Mutating an antibody against RNA polymerase subunit omega

The surface this antibody Fv covers is a largely helical face of DNA-directed RNA polymerase subunit omega from Planctomycetota. Methionine and leucine side chains lie among polar and charged ones, bordered by loops and the N-terminus. Nothing here was made or measured: all structures and binding effects are computed.

Target: MIEALKSDEIVNKVGGRFKLTALIQKRMLELMDGARPLIERDDRMTDLEVVIQEVLQDKLTIDYAASGLAEPE

Starting Fv: VH: QVQLQQSGPEDVKPGASVKISCKASGYSSPYDIYLWNWVKQSPGKGLEWLAHILNEDLKAYNPSLKSRATLTVDKSSSTVYLELRSLTSEDSSVYYCARRTRRRGSPFKNYWGQGTTVTVSS VL: DIVMTQTPSSLPVSLGDQASISCRSSQSLLNKYGNNLLEWYLQKPGQSPKLLIYKASNRYSGVPDRFSGSGSGTDFTLKISRVEAEDLGIYYCFQTYLLVRTFGAGTKLELK

Predicted structure:
């Protein structure tokens, strides 16, 4: 389980848990495609930890509407 | 090379559930990205993307599943499961898993399982 | 959802022919990094699909250079410069722009 998804701070920053999850997935897929991290990376950081820091440091402008995910019921 | 081995064929009745497995050889590294996909192919028809799980917890589902599907992961065995509930004859298909893996500094790798046939018959 | 339209549905060829398969998306697949998030797959008879092309024009490892992908935005093409028997099967385009991914309906490459 991703600990950052439990934090109210990051969830509130993005505007909801569903939106946060979609943003993280889009960004992880960009890293899988070879995108460079937008933060300074410690070699011990996982790609997920990198994405969480990118969100916390306001480095991401990924449009949630482009995710193609419906809001959960 | 990495192989994906899927569970065997399923013959089930309408309304039942099925749980299909997909096991990767080798063990995962927490420093790699793993994208597991499930893809459906109905007889005489094309491919339909069903769902993915990114690493262990980040899931996305095709709305066409109408919340009838659940993806789970068993880390200890490197196995992903797709559970489909409330089956109808329209669910009779071959189900493929595929996994894309990206290690930092290396090109990604993409492998497919052999497919699992599910037959739903009254 | 992004609708992917492939043409033709069937493409009869002779070995050695050049083949061209079209894929059109209902919206642009070009992301903010300048990459077109479009993939091509081949499913040979009795086999699982296999990746040929990613990001519209990059060949996956081990894919022969007779396969080339091109296009941008909403219009994409897969070309096979000289069709070989091992190239026969069904070709699918696949968009990865949205988290809800979609395939085209497929193009069957078959002998005349």
């Amino acid at each position: 389980m991703i600990e950052a998804l439990k934090s109210d701070e990051i969830v509130n920053k993005v505007g909801g848990r569903f939106k946060l999850t979609a943003l993280i997935q889009k960004r992880m897929l960009e890293l899988m495609d070879g995108a460079r991290p937008l933060i300074e990376r410690d070699d011990r950081m996982t790609d997920l930890e990198v994405v969480i820091q990118e969100v916390l440091q306001d480095k991401l402008t990924i449009d949630y509407a482009a995710s193609g995910l419906a809001e959960p019921e | 090379q990495v192989q994906l081995q899927q569970s065997g064929p399923e013959d089930v009745k309408p309304g039942a559930s099925v749980k299909i497995s997909c096991k990767a050889s080798g063990y995962s590294s927490p420093y790699d990205i793993y994208l597991w996909n499930w893809v459906k192919q109905s007889p005489g028809k094309g491919l339909e993307w069903l769902a993915h799980i990114l690493n262990e917890d980040l899931k996305a589902y095709n709305p066409s599943l109408k919340s009838r599907a659940t993806l789970t992961v068993d880390k200890s065995s490197s196995t992903v499961y797709l559970e489909l509930r409330s089956l109808t004859s329209e669910d009779s298909s071959v189900y493929y898993c595929a996994r894309r893996t990206r290690r930092r500094g290396s090109p990604f790798k993409n492998y497919w399982g052999q497919g699992t046939t599910v037959t739903v018959s009254s | 959802d992004i609708v992917m339209t492939q043409t033709p549905s069937s493409l009869p060829v002779s070995l050695g022919d050049q083949a061209s398969i079209s894929c059109r998306s209902s919206q642009s697949l070009l992301n903010k990094y300048g990459n077109n998030l479009l993939e091509w797959y081949l499913q040979k008879p009795g086999q699982s699909p296999k990746l040929l092309i990613y990001k519209a024009s990059n060949r996956y490892s081990g894919v022969p250079d007779r396969f080339s992908g091109s296009g941008s935005g909403t219009d994409f093409t897969l070309k096979i410069s000289r069709v070989e028997a091992e190239d026969l099967g069904i070709y699918y385009c696949f968009q990865t722009y949205l988290l809800v991914r979609t395939f085209g309906a497929g193009t069957k490459l078959e002998l005349k």

H: and L: mark the antibody's heavy and light chains, each numbered sequentially, and residues without a prefix are the target's. Each mutant is made from and compared with the incumbent, the best design so far, and its mutations carry forward only if it takes that place.

What does H:p.Asp57Asn + L:p.Lys32Leu do?

Prediction: The mutant ranks about the same, and the starting design remains the incumbent. In CDR-H2, asparagine gives up the aspartate's hydrogen bonds to the backbone of Met1 and Ile2. In CDR-L1, leucine rests against Thr61 where lysine hydrogen-bonded to it. These polar contacts appear dispensable.

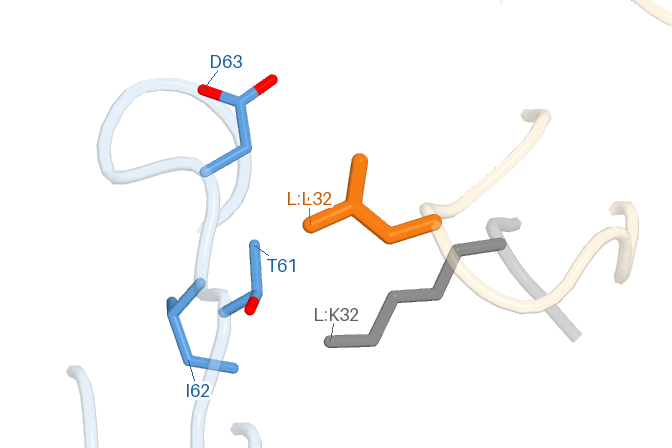
L:p.Lys32Leu beside Thr61, Ile62 and Asp63, with the old side chain gray, the new one orange and target residues blue. Dashes in these pictures mark polar contacts in a single prediction; only those that persist from model to model count as bonds in the text.

How does H:p.Tyr34Ile + H:p.Thr101Ile fare?

Prediction: The pair is predicted to boost binding and becomes the incumbent. Position H:34 in CDR-H1 only grazes Met32 before and after, and H:Ile101 in CDR-H3 now brushes it too. Such faint contacts do not explain the gain, and neither mutation can be credited alone.

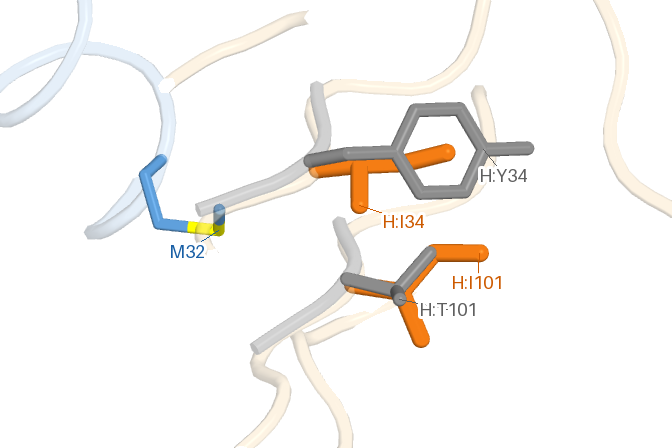
H:p.Tyr34Ile and H:p.Thr101Ile near Met32.

What follows from H:p.Leu35Ser + H:p.Ile101Leu?

Prediction: The mutant ranks far worse, with no reliable binding mode. H:Leu35 had rested on Leu29, while H:Ile101 only skimmed Met32. A small, polar serine may leave Leu29 uncovered, though the two mutations cannot be separated.

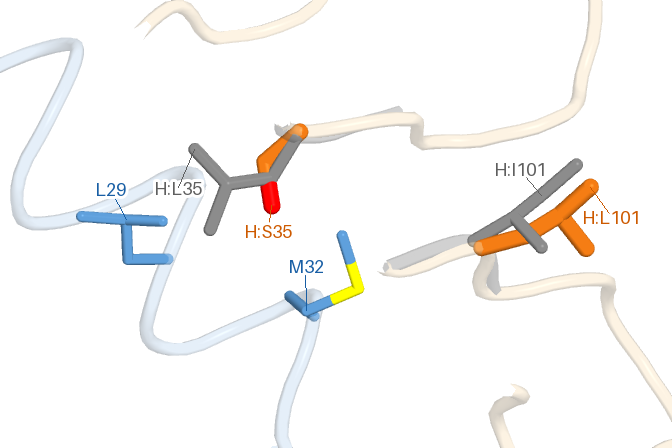
H:p.Leu35Ser and H:p.Ile101Leu overlaid on the incumbent's pose, with Leu29 and Met32.

What is the effect of H:p.Pro30Asp + H:p.Arg104Tyr?

Prediction: Predicted binding is weaker. Either residue at H:30 scarcely reaches Thr46. In CDR-H3, tyrosine removes a positive charge close to Arg41 but loses the arginine's hydrogen bonds to the backbone of Asp43 and Met45. Those bonds may be worth more than the repulsion costs.

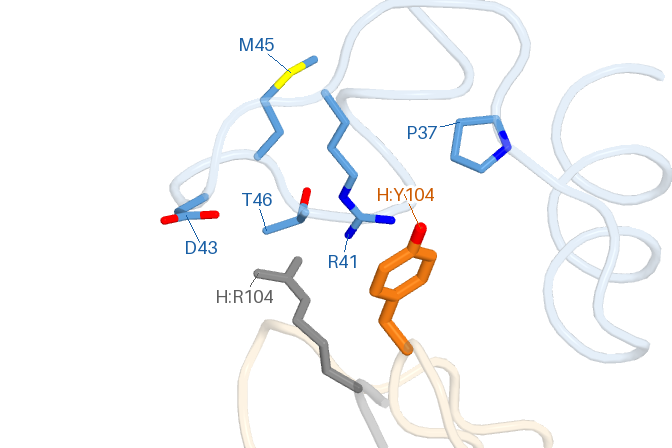
H:p.Arg104Tyr among Arg41, Asp43, Met45 and Thr46.

How does H:p.Tyr31Phe + H:p.Arg102His compare?

Prediction: It is predicted to impair binding. Phenylalanine keeps the tyrosine's contacts with Arg44, Met45 and Thr46. Histidine still lies against Met32 but lacks the arginine's hydrogen bond to its backbone, and H:Arg104 lets go of the Met45 backbone. Arginine's long reach may matter here, although the missing tyrosine hydroxyl could also contribute.

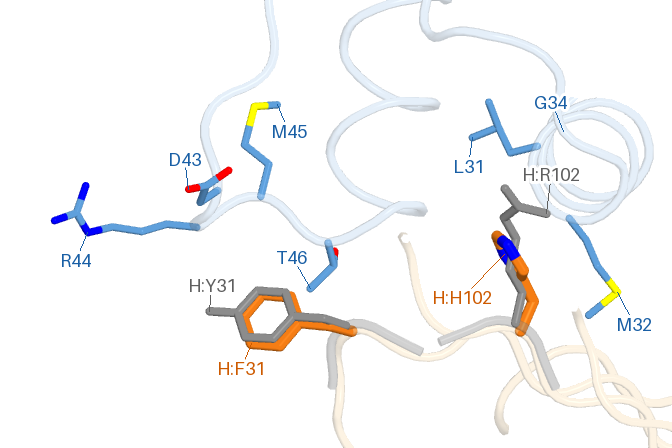
H:p.Tyr31Phe and H:p.Arg102His with Met32, Arg44, Met45 and Thr46.

What happens with H:p.Tyr31Ser + H:p.Leu54Asp?

Prediction: Predicted binding is much weaker, and the model finds no convincing placement. Serine removes the ring that covered Arg44, Met45 and Thr46. Aspartate puts a charge where H:Leu54 of CDR-H2 nestled against Gln25, Met28 and Leu29. Either loss of nonpolar surface could be responsible.

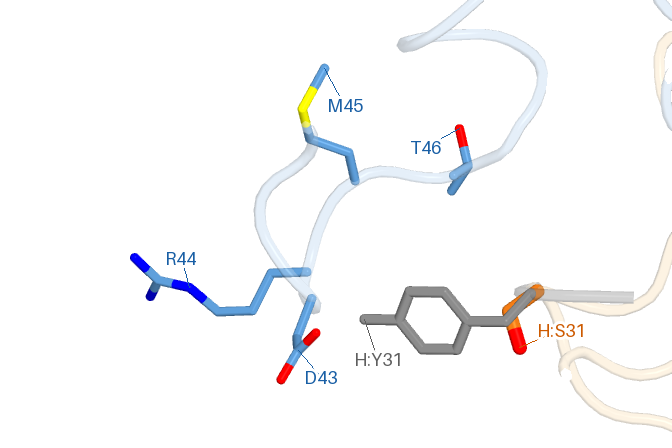
H:p.Tyr31Ser overlaid on the incumbent's pose, beside Arg44, Met45 and Thr46.

Where does H:p.Leu58Ile + L:p.Lys55Tyr rank?

Prediction: It ranks worse. Isoleucine preserves the leucine's contacts with Ile2 and Gln25, though nearby H:Leu54 slips off Leu29. In CDR-L2, tyrosine still touches Asp33 but loses the lysine's backbone hydrogen bond and its positive charge, which plausibly suits this acidic spot.

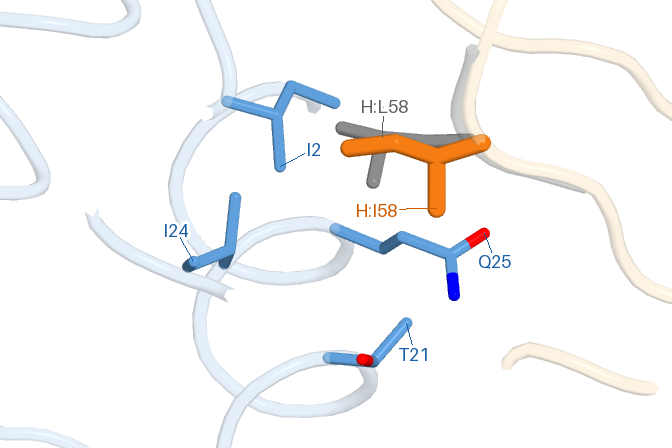
H:p.Leu58Ile among Ile2, Thr21, Ile24 and Gln25.

What comes of H:p.Arg100Glu + L:p.Tyr33Arg?

Prediction: The pair is predicted to diminish binding. H:Arg100 had lain against Met32 and formed a salt bridge with Asp33, whereas glutamate, which Asp33 should repel, makes no lasting contact. L:Arg33 keeps the tyrosine's contact with Glu30 and adds Ala35 and a hydrogen bond to the Asp33 backbone. L:Lys55 takes over the salt bridge, but the antibody shifts, losing nonpolar contacts with Leu29, Leu31 and Met45.

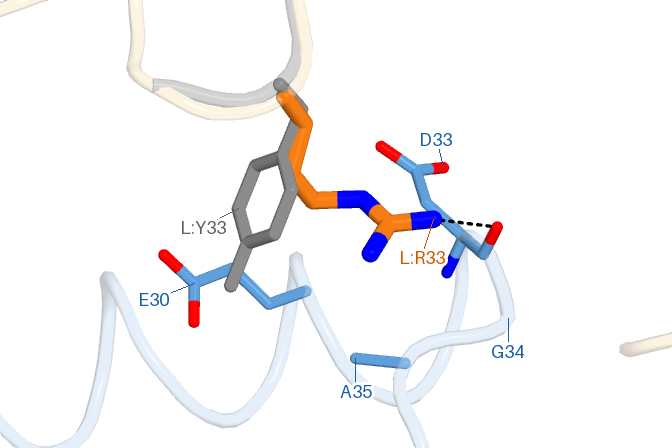
L:p.Tyr33Arg with Glu30, Asp33 and Ala35, the old binder superimposed on the new pose.

What does H:p.Ile34Leu + L:p.Tyr97Thr change?

Prediction: Predicted binding weakens. Leucine, like isoleucine, hardly reaches Met32. In CDR-L3, L:Tyr97 had touched Ala66 and made a backbone hydrogen bond to Lys26, which threonine merely grazes. Since threonine has the same backbone atoms, the ring may help position the loop.

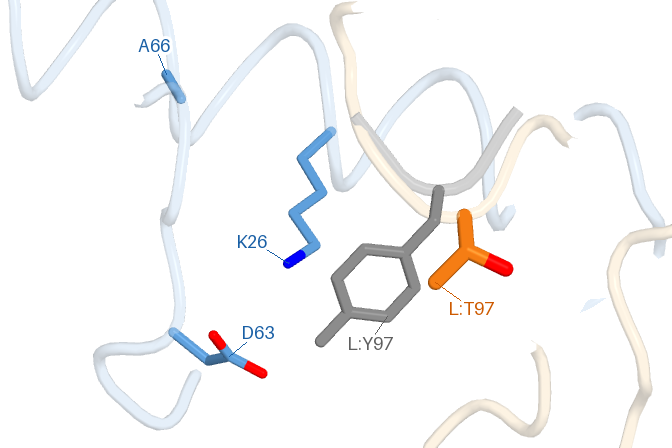
L:p.Tyr97Thr near Lys26, Asp63 and Ala66.

How does H:p.Ile33Leu + H:p.Leu54Tyr perform?

Prediction: It is predicted to be severely damaging. H:Leu33 retains the isoleucine's contacts with Leu31, Met32 and Asp47. H:Tyr54 keeps Met28 and hydrogen-bonds to the Leu29 backbone, but abandons the leucine's packing against Gln25 and Leu29. H:Leu35 also leaves Leu29, suggesting that the ring is too bulky for this patch.

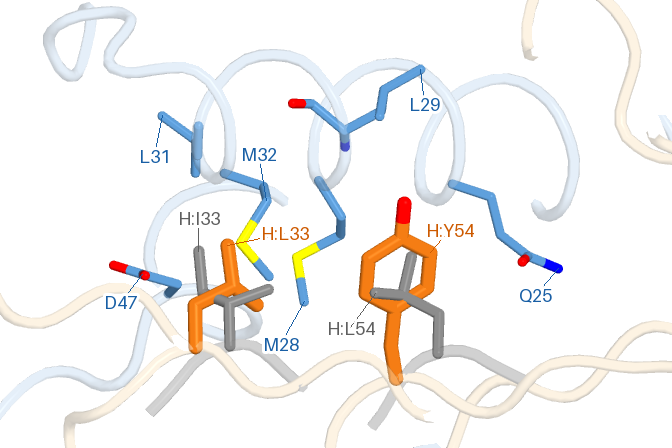
H:p.Ile33Leu and H:p.Leu54Tyr with Gln25, Met28, Leu29, Leu31, Met32 and Asp47.

What about H:p.Tyr31Lys + H:p.Leu35Phe?

Prediction: The mutant ranks much worse and has no dependable docked arrangement. Lysine replaces the ring along Arg44, Met45 and Thr46 with a positive charge that Arg44 may repel. Phenylalanine may crowd Leu29 where leucine fitted. Either or both could account for the drop.

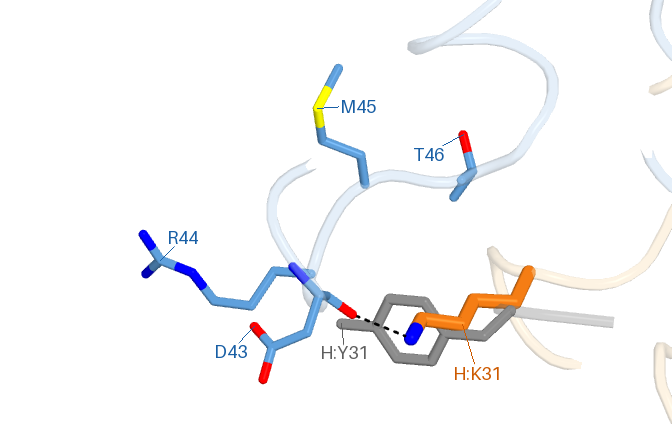
H:p.Tyr31Lys beside Asp43, Arg44, Met45 and Thr46.

What results from H:p.His52Gln + H:p.Leu54Asp?

Prediction: Binding is predicted to be greatly impaired, with the complex left uncertain. H:His52 had hydrogen-bonded to Gln25, next to the contacts of H:Leu54 with Met28 and Leu29. Both mutants carrying H:Asp54 fall sharply, which suggests that this nonpolar patch rejects a charge, though aspartate is never tried alone.

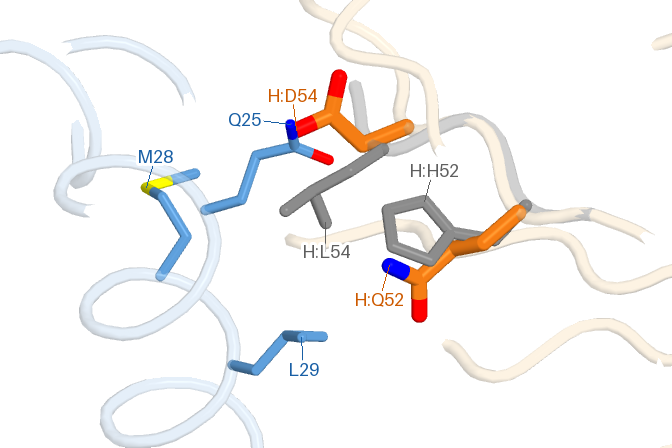
H:p.His52Gln and H:p.Leu54Asp overlaid on the incumbent's pose, with Gln25, Met28 and Leu29.

How does H:p.Tyr31Phe + H:p.Leu58Val turn out?

Prediction: Predicted binding is far weaker. The shorter valine keeps Gln25 but no longer reaches Ile2. H:Phe31 holds only Met45, and CDR-L3 loses packing against Lys26 and Ser67. The same phenylalanine kept its contacts with a different partner mutation, so valine may be loosening the wider interface.

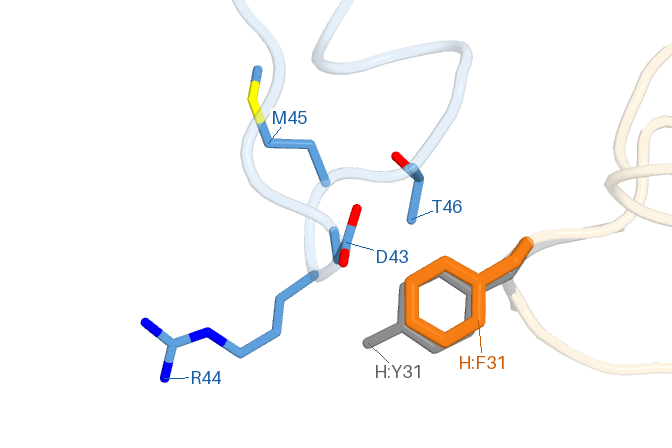
H:p.Tyr31Phe alongside Asp43, Arg44, Met45 and Thr46.

What is expected of H:p.Leu58Ile + L:p.Tyr33Phe?

Prediction: The pair is predicted to be tolerated, with no clear change, so the incumbent stays. H:Ile58 again touches Ile2 and Gln25. L:Phe33 keeps the tyrosine's contact with Glu30 and adds Leu38 and Tyr64. Unless these gains mask a cost of isoleucine, the earlier decline with H:Ile58 probably owes more to L:p.Lys55Tyr.

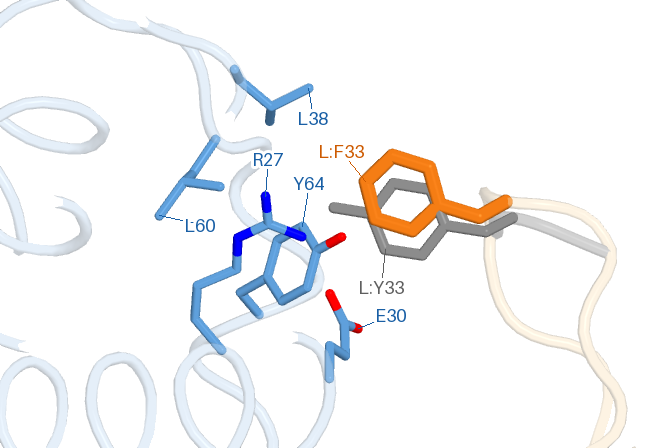
L:p.Tyr33Phe among Arg27, Glu30, Leu38 and Tyr64.

What does H:p.Ala60Thr + H:p.Phe108Trp do?

Prediction: Predicted binding is stronger, and this mutant becomes the incumbent. Both original residues made only glancing contact. In CDR-H2, threonine now hydrogen-bonds to Gln25, as H:His52 ceases to, and touches Leu69. In CDR-H3, tryptophan lies against Met32 and hydrogen-bonds to Asp33. H:Asp57 also engages the backbone of Met1 and Ile2. Each new side chain offers both nonpolar surface and a hydrogen-bond donor, which plausibly suits these mixed sites, but their shares of the gain are unknown.

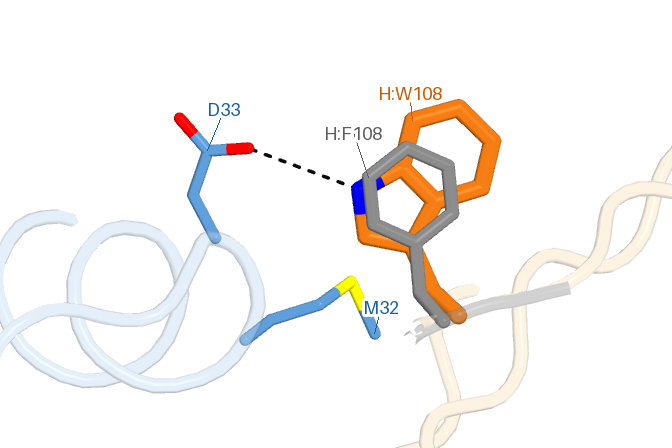
H:p.Phe108Trp beside Met32 and Asp33.

How does H:p.Tyr61Phe + L:p.Val100Gly compare?

Prediction: The ranking is essentially unchanged, and the incumbent stays. H:Tyr61 had brushed Leu69 and L:Val100 had rested on it, while neither replacement keeps a stable contact. These outlying interactions seem to contribute little.

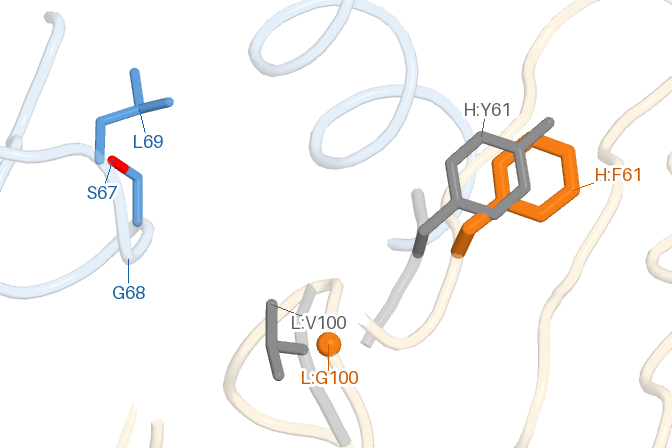
H:p.Tyr61Phe and L:p.Val100Gly near Ser67, Gly68 and Leu69.

The best design overall carries H:p.Tyr34Ile + H:p.Ala60Thr + H:p.Thr101Ile + H:p.Phe108Trp. It ranks far better than the start, and its interface is modelled with confidence.

Final Fv: VH: QVQLQQSGPEDVKPGASVKISCKASGYSSPYDIILWNWVKQSPGKGLEWLAHILNEDLKTYNPSLKSRATLTVDKSSSTVYLELRSLTSEDSSVYYCARRIRRRGSPWKNYWGQGTTVTVSS VL: DIVMTQTPSSLPVSLGDQASISCRSSQSLLNKYGNNLLEWYLQKPGQSPKLLIYKASNRYSGVPDRFSGSGSGTDFTLKISRVEAEDLGIYYCFQTYLLVRTFGAGTKLELK

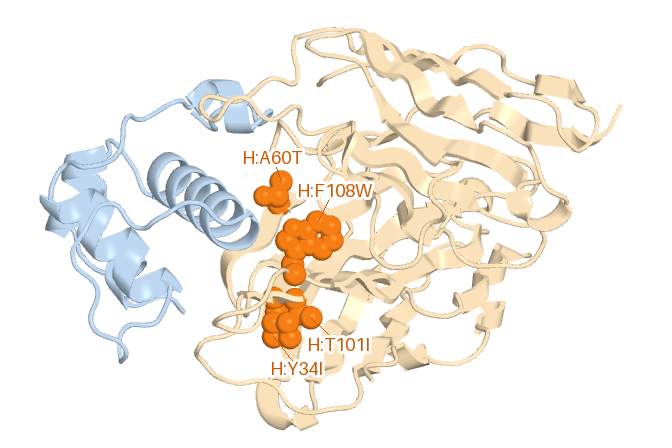
The whole final complex, target pale blue and binder pale orange, with side chains that differ from the start as orange spheres.

Because the mutations come in pairs, lessons about single positions are inferences. The predictions favor medium-sized aliphatic side chains over Met28, Leu29, Leu31 and Met32, supplied by H:Ile33, H:Leu35 and H:Leu54, with leucine or isoleucine at H:58 to reach Ile2. They also favor the isoleucine pair at H:34 and H:101, for reasons the contacts leave unclear.

Around that core, the preferred designs lay H:Tyr31 along Arg44 to Thr46 and offer hydrogen bonds to the target backbone from H:Arg102 and H:Arg104. H:Thr60 meets Gln25, H:Trp108 spans Met32 and Asp33, and H:Arg100 and L:Lys55 keep positive charge near Asp33. On the light chain, an aromatic ring at L:33 covers Glu30 and L:Tyr97 sits by Lys26, while L:32 and L:100 appear permissive.

The predictions argue against charge or extra bulk at H:54, serine or phenylalanine at H:35, losing the ring at H:31, shortening H:58, and placing an acidic side chain beside Asp33.